# Refining a nanobody against a RelE/ParE family toxin

The target is a type II toxin-antitoxin system RelE/ParE family toxin from the Terrabacteria group.

Target sequence: MPNFCVEFYETPQGTFPAEEFIDEQDSKMQAKLYRLIELLEIKGSELREPYSKALRDGIFELRAQQGGDRARVLYFFVVGRRVILTNGFIKKTPKTPLSEIETARRARDAFMQNEVK

Starting nanobody, numbered sequentially along the chain: EVQLVESGGGLVQPGGSLRLSCAASGFILYYYGMSWVRQAPGKGLEWVSYIEGKSGTTNYADSVKGRFTISRDNSKNTLYLQMNSLRAEDTASYYCARHRLSGGSINVWGQGTLVTVSS

A model of the two together, with the target as the first chain:
């Protein structure tokens, strides 16, 4: 099976929220997140729990735990076997906050508009 | 905090050798593509060498092939540039640089270490 290409969303301001989130984590959490990204490159749309979960509106989350921290990195798929990582956060509640999902949706909408141009 | 700190620069005669080190902190070196980039006095940046994340596949500018070797020690989180058969035109500040995990662009730079090759 061909591998997927995983990319990081760049905001209009030139920042990369998901990559910046990873850089903020300690080495143990970073290693887990890098491993999950590798799995996503291999599995793509076939990646399932416990590594990934579908949220809503075509937004998915990568799921890592290290110590007491539950890290999440949100992503969506693009045609051509591409996956775009949008934002990351430490989950403090049982459900992924709607604000984080909405951030990912806005990033997808902005990304898709630039792809058409 | 993501940082790159170069060391090992200095004054060397033509034909001599130097080994540069780049200590990485705040990220796991193994996963990232890394480059050495140099800037001669009053000149622009010139890419020197690259080592690919994970695989460790290396690539070199034509001007340094056969003389320079990029390597890494993942247990020490350190990147190296072995420079042999040095020439006056190799005089430059040498920078260690980290590439993004995707897209290939450089997003972290070190402060540089000066290499002077002179008789």
């Amino acid at each position: 099976m061909p591998n997927f290409c995983v990319e990081f969303y760049e905001t209009p301001q030139g920042t990369f929220p998901a990559e910046e989130f990873i850089d903020e984590q300690d080495s143990k959490m970073q290693a887990k997140l890098y491993r999950l990204i590798e799995l996503l490159e291999i599995k793509g749309s076939e990646l399932r729990e416990p590594y990934s979960k579908a949220l809503r509106d075509g937004i998915f989350e990568l799921r890592a735990q290290q110590g007491g921290d539950r890290a999440r990195v949100l992503y969506f798929f693009v045609v051509g076997r591409r996956v775009i990582l949008t934002n990351g956060f430490i989950k403090k509640t049982p459900k992924t906050p709607l604000s984080e999902i909405e951030t990912a949706r806005r990033a997808r909408d902005a990304f898709m508009q630039n792809e058409v141009k | 905090e993501v940082q790159l700190v170069e060391s090992g620069g200095g004054l060397v005669q033509p034909g001599g050798s130097l080994r540069l080190s780049c200590a990485a902190s705040g990220f796991i070196l193994y996963y990232y593509g890394m480059s050495w980039v140099r800037q001669a006095p009053g000149k622009g940046l010139e890419w020197v060498s690259y080592i690919e994340g994970k695989s460790g596949t290396t690539n070199y500018a034509d001007s340094v092939k056969g003389r320079f070797t990029i390597s890494r020690d993942n247990s020490k989180n350190t990147l190296y540039l072995q420079m042999n058969s040095l020439r006056a035109e190799d005089t430059a500040s040498y920078y260690c640089a980290r590439h993004r995990l995707s897209g290939g662009s450089i997003n972290v730079w070190g402060q540089g270490t000066l290499v002077t090759v002179s008789s």

All structures here are computer models, and every effect on binding is predicted from them rather than measured.

## Mutant 1: p.Phe27Tyr + p.Tyr31Lys

The predicted effect of p.Phe27Tyr + p.Tyr31Lys on binding is strongly unfavorable. In the binder's CDR1, Phe27 grazes target Gln30 and Tyr34, while Tyr31 rests against that same tyrosine. The mutant has no reliable pose. Losing the contact between aromatic rings may be responsible, but the two substitutions cannot be separated.

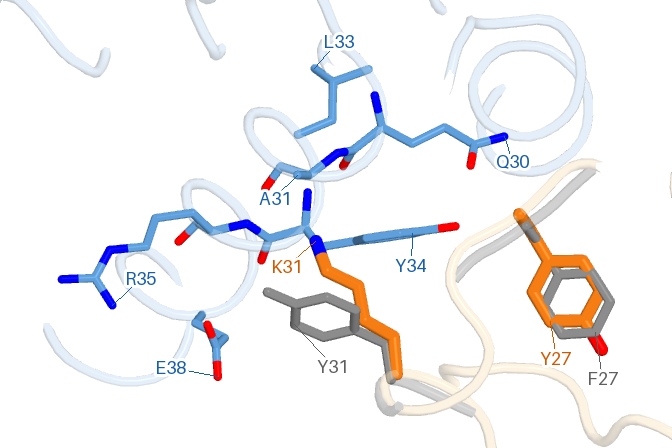
Substitutions p.Phe27Tyr + p.Tyr31Lys overlaid on the parent pose, with old side chains gray, new ones orange and target residues, including Gln30 and Tyr34, blue. Here and below, any dashes link polar atoms that lie close in one sampled model; only those that persist from model to model count as bonds in the text.

## Mutant 2: p.Ile28Val + p.Leu101Val

If tested, p.Ile28Val + p.Leu101Val is expected to fall far behind the parent sequence. Binder Ile28 lies against target Ala31 and Tyr34. In CDR3, Leu101 meets target Phe8 and Tyr34, and its backbone hydrogen-bonds to Glu19. The shorter valines may not reach these surfaces, though the modelled complex is too uncertain to tell.

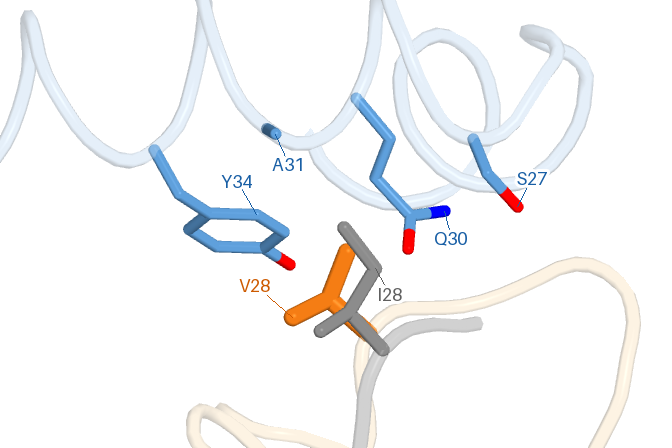
Substitution p.Ile28Val beside target Ser27, Gln30, Ala31 and Tyr34.

## Mutant 3: p.Arg100Phe

In the model, p.Arg100Phe strongly disfavors complex formation. Arg100 in CDR3 does two jobs, leaning on target Phe16 and Glu19 and forming a salt bridge with the latter. Phenylalanine offers packing surface but no partner for a carboxylate, which may explain why no convincing pose emerges.

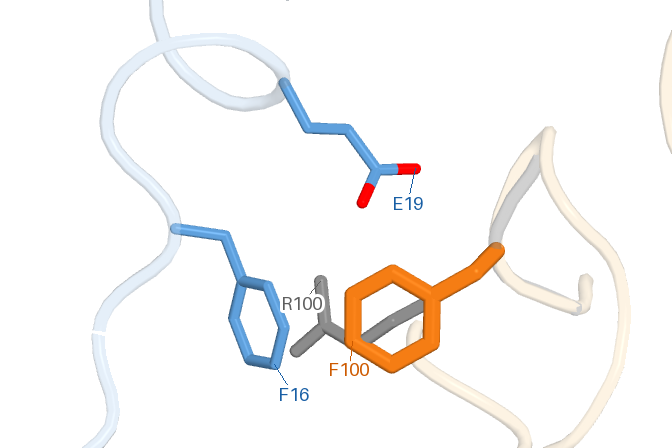
Substitution p.Arg100Phe overlaid on the parent pose, with target Phe16 and Glu19.

## Mutant 4: p.Arg98Gln

If you make p.Arg98Gln, predicted binding drops sharply. Arg98, at the base of CDR3, forms a salt bridge with target Asp23. With the shorter, neutral glutamine, the binder cannot be placed reliably, suggesting that this bridge is an anchor.

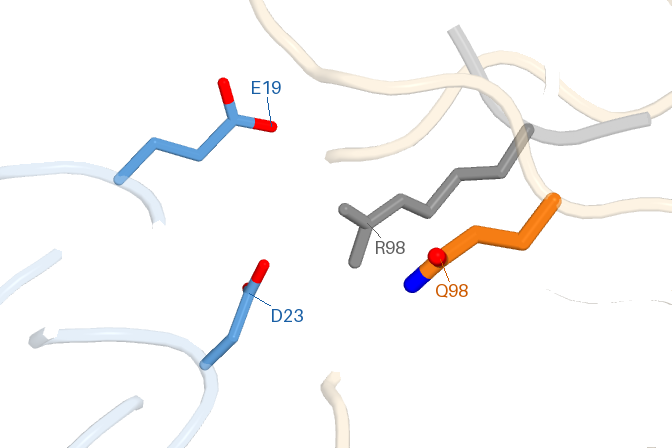
Substitution p.Arg98Gln near target Glu19 and Asp23.

## Mutant 5: p.Arg98Glu

The computed binding outlook for p.Arg98Glu is strongly negative. A negative charge replaces the positive one that pairs with target Asp23, plausibly turning attraction into repulsion. Again, no dependable pose is found.

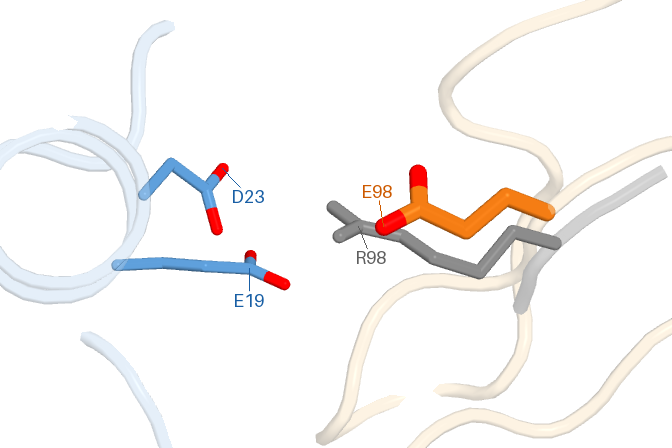
Substitution p.Arg98Glu near target Glu19 and Asp23.

## Mutant 6: p.Arg98Lys

The p.Arg98Lys mutant's predicted grip is far looser than before. Lysine keeps the positive charge, yet the binder's placement is still uncertain. Charge alone therefore seems insufficient: pairing with target Asp23 probably needs arginine's reach or its flat guanidinium group, which can donate several hydrogen bonds.

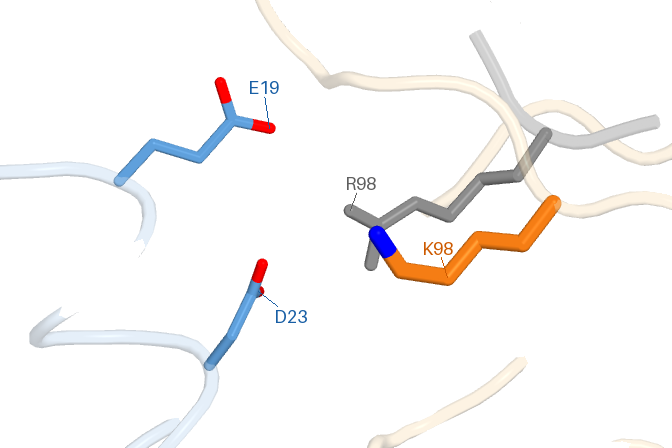
Substitution p.Arg98Lys near target Glu19 and Asp23.

## Mutant 7: p.Asn107Trp

For p.Asn107Trp, the prediction is strongly unfavorable. Asn107 in CDR3 only brushes target Glu19, whereas tryptophan covers Glu19, Glu20 and Asp23. Binder Tyr32 gains a hydrogen bond to Asp23, and packing against Glu19 passes from binder Arg100 to Leu101. Extra contact need not help: a bulky ring may shield these acids from water without balancing their charge.

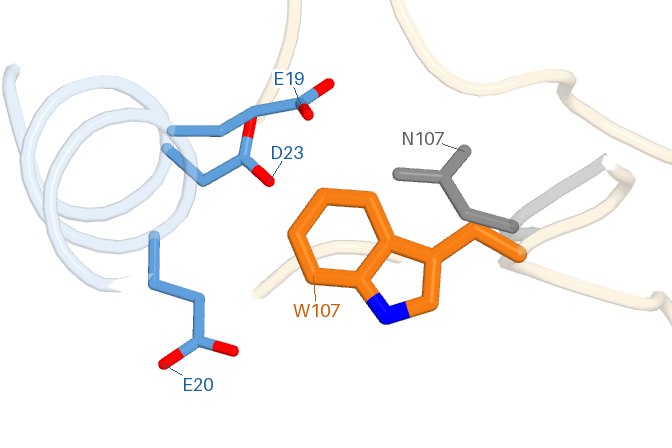
Substitution p.Asn107Trp with target Glu19, Glu20 and Asp23.

## Mutant 8: p.Gly104Asn + p.Asn107Ser

If tested, p.Gly104Asn + p.Asn107Ser is expected to come out ahead, and it becomes the parent sequence. Neither new CDR3 residue touches the target consistently, but binder Arg98 now bridges to target Glu19 as well as Asp23. The benefit looks indirect, perhaps through loop shape or extra room for the arginine, and could come from either substitution.

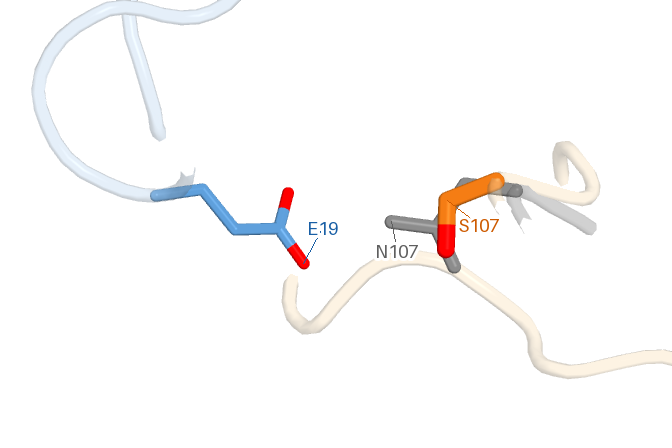
Substitution p.Asn107Ser near target Glu19.

## Mutant 9: p.Gly26Asp + p.Ile28Val

The pair p.Gly26Asp + p.Ile28Val is predicted to strongly disfavor complex formation. CDR1 position 26 keeps its backbone hydrogen bond to target Gln30, while Val28 still reaches target Tyr34 but loses Ala31. Valine also appears in mutant 2, but never alone, and replacing a flexible glycine with aspartate could carry its own cost.

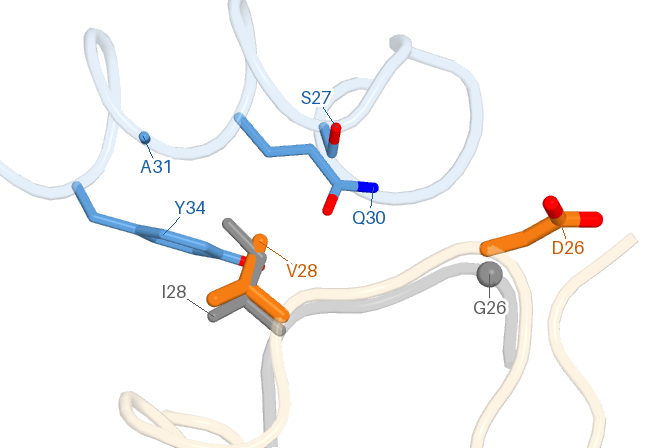
Substitutions p.Gly26Asp + p.Ile28Val with target Ser27, Gln30, Ala31 and Tyr34.

## Mutant 10: p.Arg98Gln + p.Arg100Ala

If you make p.Arg98Gln + p.Arg100Ala, modelled binding falls steeply. These arginines supply CDR3's salt bridges to target Glu19 and Asp23, along with a contact to Phe16. Neutral replacements cannot form those bridges, consistent with the lack of a credible pose.

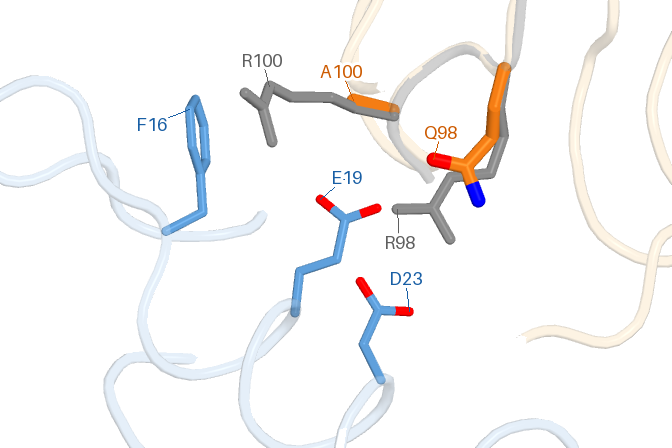
Substitutions p.Arg98Gln + p.Arg100Ala overlaid on the parent pose, with target Phe16, Glu19 and Asp23.

## Mutant 11: p.Arg100Met

The predicted outlook for p.Arg100Met is strongly negative, and the pose is unresolved. Methionine resembles arginine's nonpolar stem and might suit target Phe16, but it cannot replace the salt bridge to Glu19. As with phenylalanine, hydrophobic bulk alone appears inadequate here.

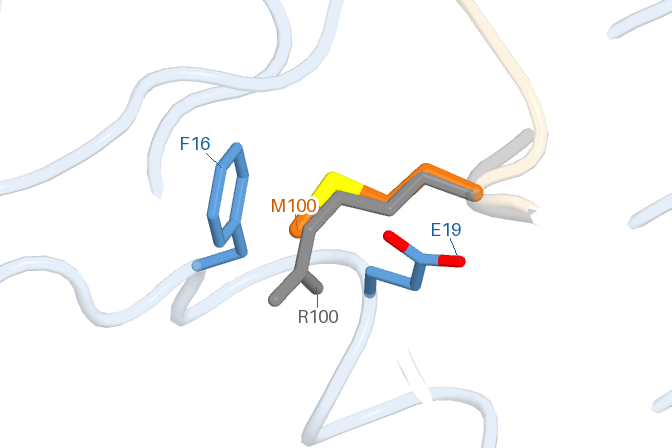
Substitution p.Arg100Met overlaid on the parent pose, with target Phe16 and Glu19.

## Mutant 12: p.Tyr32Arg

The p.Tyr32Arg mutant's computed grip is tighter than before, making it the new parent sequence. This CDR1 position trades packing and a hydrogen bond with target Tyr34 for salt bridges to Glu19 and Asp23. Binder Leu101 gains packing against Glu19, binder Ser102 shifts its packing from target Glu7 to Phe8, and binder Ile28 leaves Tyr34. Better pairing with the acidic patch probably outweighs the losses.

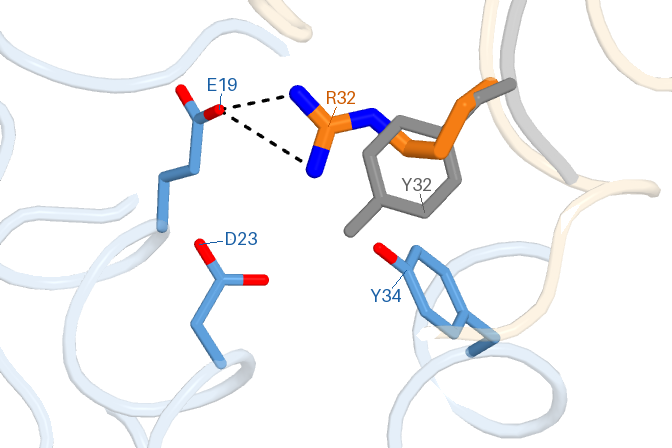
Substitution p.Tyr32Arg with target Glu19, Asp23 and Tyr34.

## Mutant 13: p.Lys54Arg + p.Arg100His

The prediction for p.Lys54Arg + p.Arg100His is favorable, and both substitutions enter the parent sequence. In CDR2, Lys54 lies against target Glu38 and bridges to Glu41; arginine keeps that packing and bridges to both. Binder His100 stays against target Phe16 and exchanges the Glu19 salt bridge for a hydrogen bond and packing, while binder Arg32 also settles against Glu19.

With Arg32 and Arg98 already pairing with that acid, a charge at position 100 may be dispensable. Whether histidine helps or is merely tolerated remains open.

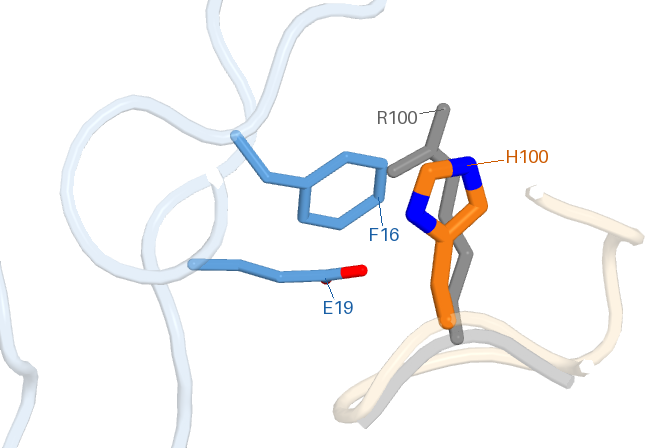
Substitution p.Arg100His with target Phe16 and Glu19.

## Mutant 14: p.His100Trp

If tested, p.His100Trp is expected to trail the parent sequence. Tryptophan still contacts target Phe16 and Glu19 and extends to Glu20, but the hydrogen bond to Glu19 disappears. A well-placed polar group seems worth more here than a larger ring.

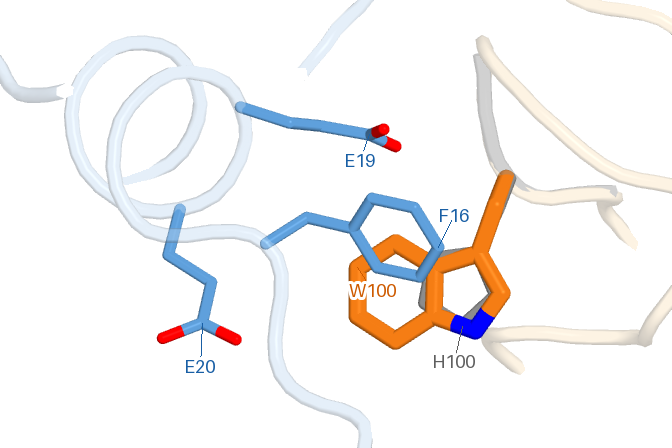
Substitution p.His100Trp with target Phe16, Glu19 and Glu20.

## Mutant 15: p.Arg32Gly + p.Arg54Pro

In the model, p.Arg32Gly + p.Arg54Pro heavily disfavors complex formation. Neither replacement keeps a steady contact, so position 32 loses its bridges to target Glu19 and Asp23, and position 54 those to Glu38 and Glu41. Binder Arg98 also releases Glu19. Weakened pairing at both acidic patches is the likely cause, although glycine and proline may also disturb the loops.

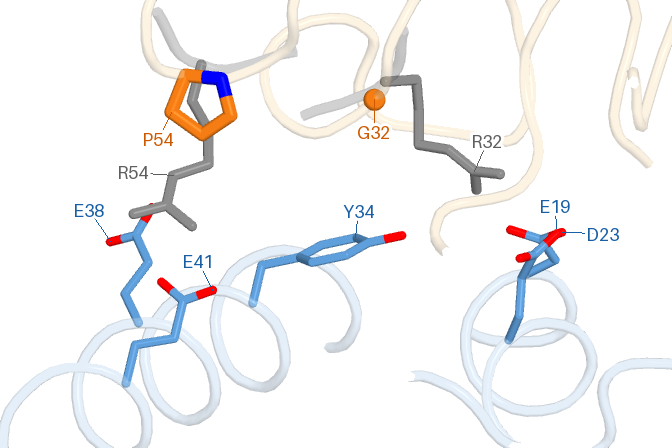
Substitutions p.Arg32Gly + p.Arg54Pro with target Glu19, Asp23, Tyr34, Glu38 and Glu41.

## Mutant 16: p.Phe27Val + p.Ser102Gly

If you make p.Phe27Val + p.Ser102Gly, predicted binding declines greatly. Binder position 27 skims target Asp23 and Gln30 either way. Ser102, however, rests on target Phe8 and hydrogen-bonds to its backbone, whereas glycine only grazes Val6 and Glu7.

Binder Arg32 loses its Asp23 bridge and engages target Tyr34, while binder Leu101 picks up Val6 but loses its backbone bond to Glu19. Serine may hold CDR3 against the target's strand, though its effect is not isolated.

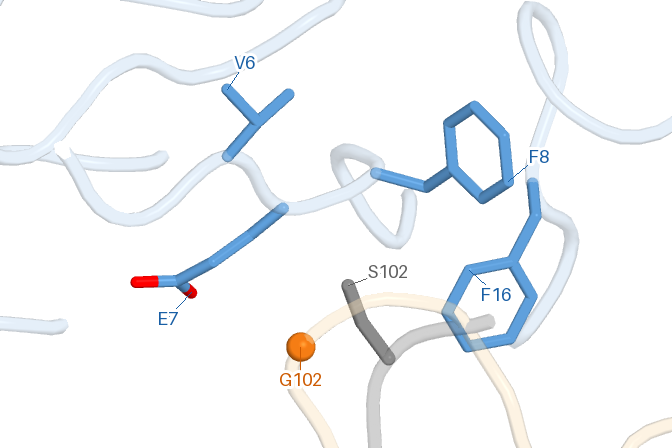
Substitution p.Ser102Gly with target Val6, Glu7, Phe8 and Phe16.

## Mutant 17: p.Leu101Arg

The modelled outlook for p.Leu101Arg is strongly negative. Arginine retains the contact with target Phe8 and the backbone bond to Glu19, and even adds a salt bridge to Glu41. However, packing against Tyr34 and Glu19 is lost, as is binder Arg98's bridge to Glu19. This partly aromatic site apparently prefers a nonpolar side chain.

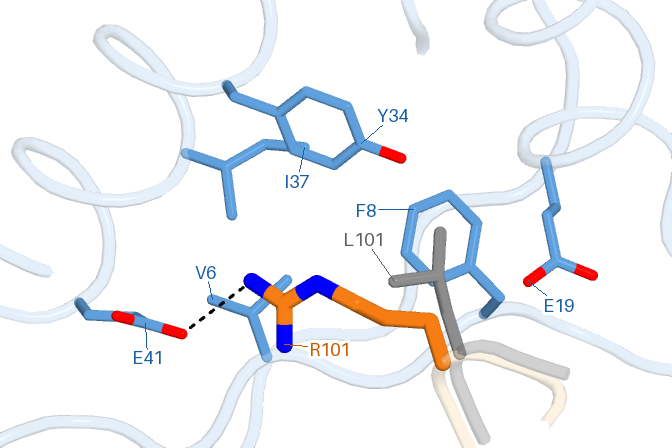
Substitution p.Leu101Arg among target residues including Phe8, Glu19, Tyr34 and Glu41.

## Mutant 18: p.Arg32Tyr

The p.Arg32Tyr mutant's predicted grip is looser than before. Restoring tyrosine recovers its hydrogen bond and packing with target Tyr34, and binder Ile28 regains that ring too. The price is the bridging to target Glu19 and Asp23, which, as in mutant 12, seems the more valuable role.

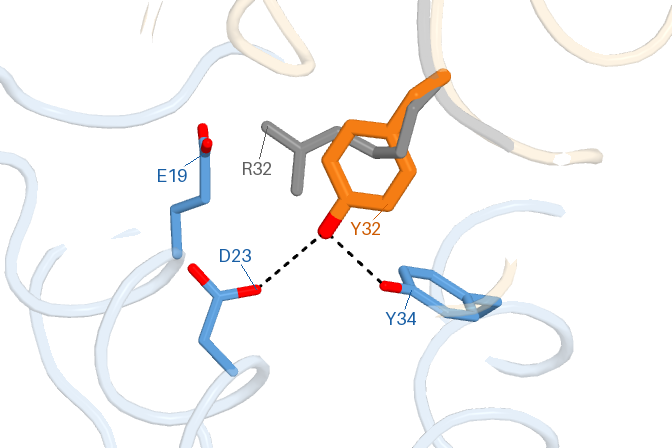
Substitution p.Arg32Tyr with target Glu19, Asp23 and Tyr34.

## Mutant 19: p.Arg32Lys + p.Arg54Ile

The computed effect of p.Arg32Lys + p.Arg54Ile is strongly unfavorable. Lys32 bridges to target Glu19 and engages Tyr34 but misses Asp23, while nonpolar Ile54 hardly reaches target Glu38 and Glu41. Binder Leu101 also loses its hold on Glu19 and Tyr34. Both substitutions plausibly contribute, and the parent sequence stands.

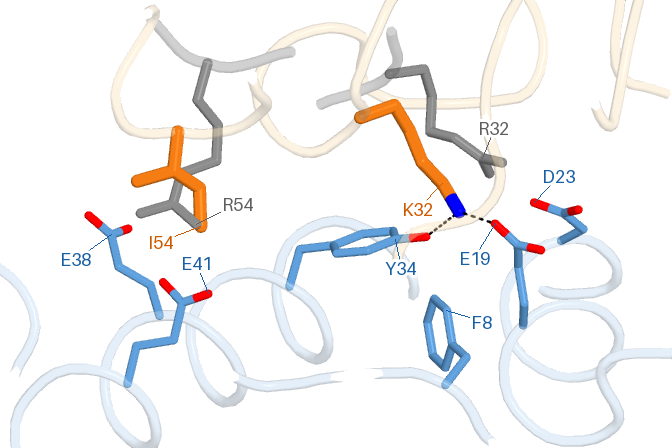
Substitutions p.Arg32Lys + p.Arg54Ile with target residues including Glu19, Asp23, Tyr34, Glu38 and Glu41.

## What this target wants from a binder

The best design is mutant 13, which carries p.Tyr32Arg + p.Lys54Arg + p.Arg100His + p.Gly104Asn + p.Asn107Ser. It is predicted to bind far better than the starting nanobody, with a confidently modelled interface.

Final sequence: EVQLVESGGGLVQPGGSLRLSCAASGFILYYRGMSWVRQAPGKGLEWVSYIEGRSGTTNYADSVKGRFTISRDNSKNTLYLQMNSLRAEDTASYYCARHHLSGNSISVWGQGTLVTVSS

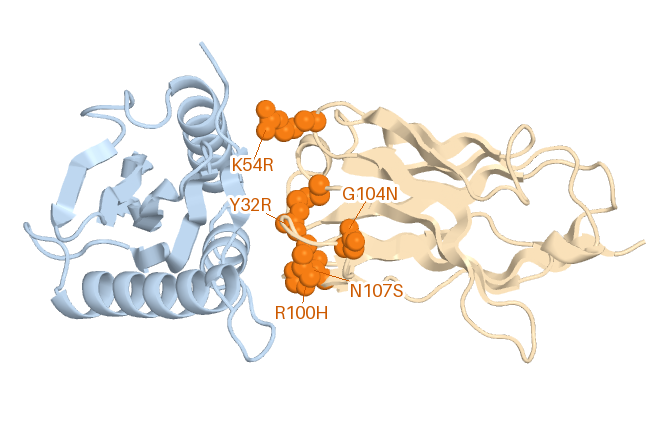
The whole final complex, with the target pale blue, the binder pale orange and side chains that differ from the start as orange spheres.

The predictions favor arginines facing two acidic patches on the target's helices: binder Arg32 and Arg98 at Glu19 and Asp23, and binder Arg54 at Glu38 and Glu41. Even lysine falls short at position 98, while the case for Arg54 rests on paired substitutions.

In CDR3, they favor a side chain at position 100 that both rests on target Phe16 and makes a polar bond to Glu19, as histidine and arginine do. Nonpolar Leu101 suits target Phe8 and Tyr34, and Ser102 supplies a small polar partner for the Phe8 backbone. In CDR1, Gly26, Ile28 and aromatic Tyr31 appear worth keeping against target Gln30, Ala31 and Tyr34, although none is changed alone.

The predictions argue against removing the anchoring arginines, shortening the hydrophobic contacts, or placing a purely nonpolar residue at binder position 100, a positive charge at 101 or a bulky ring at 107.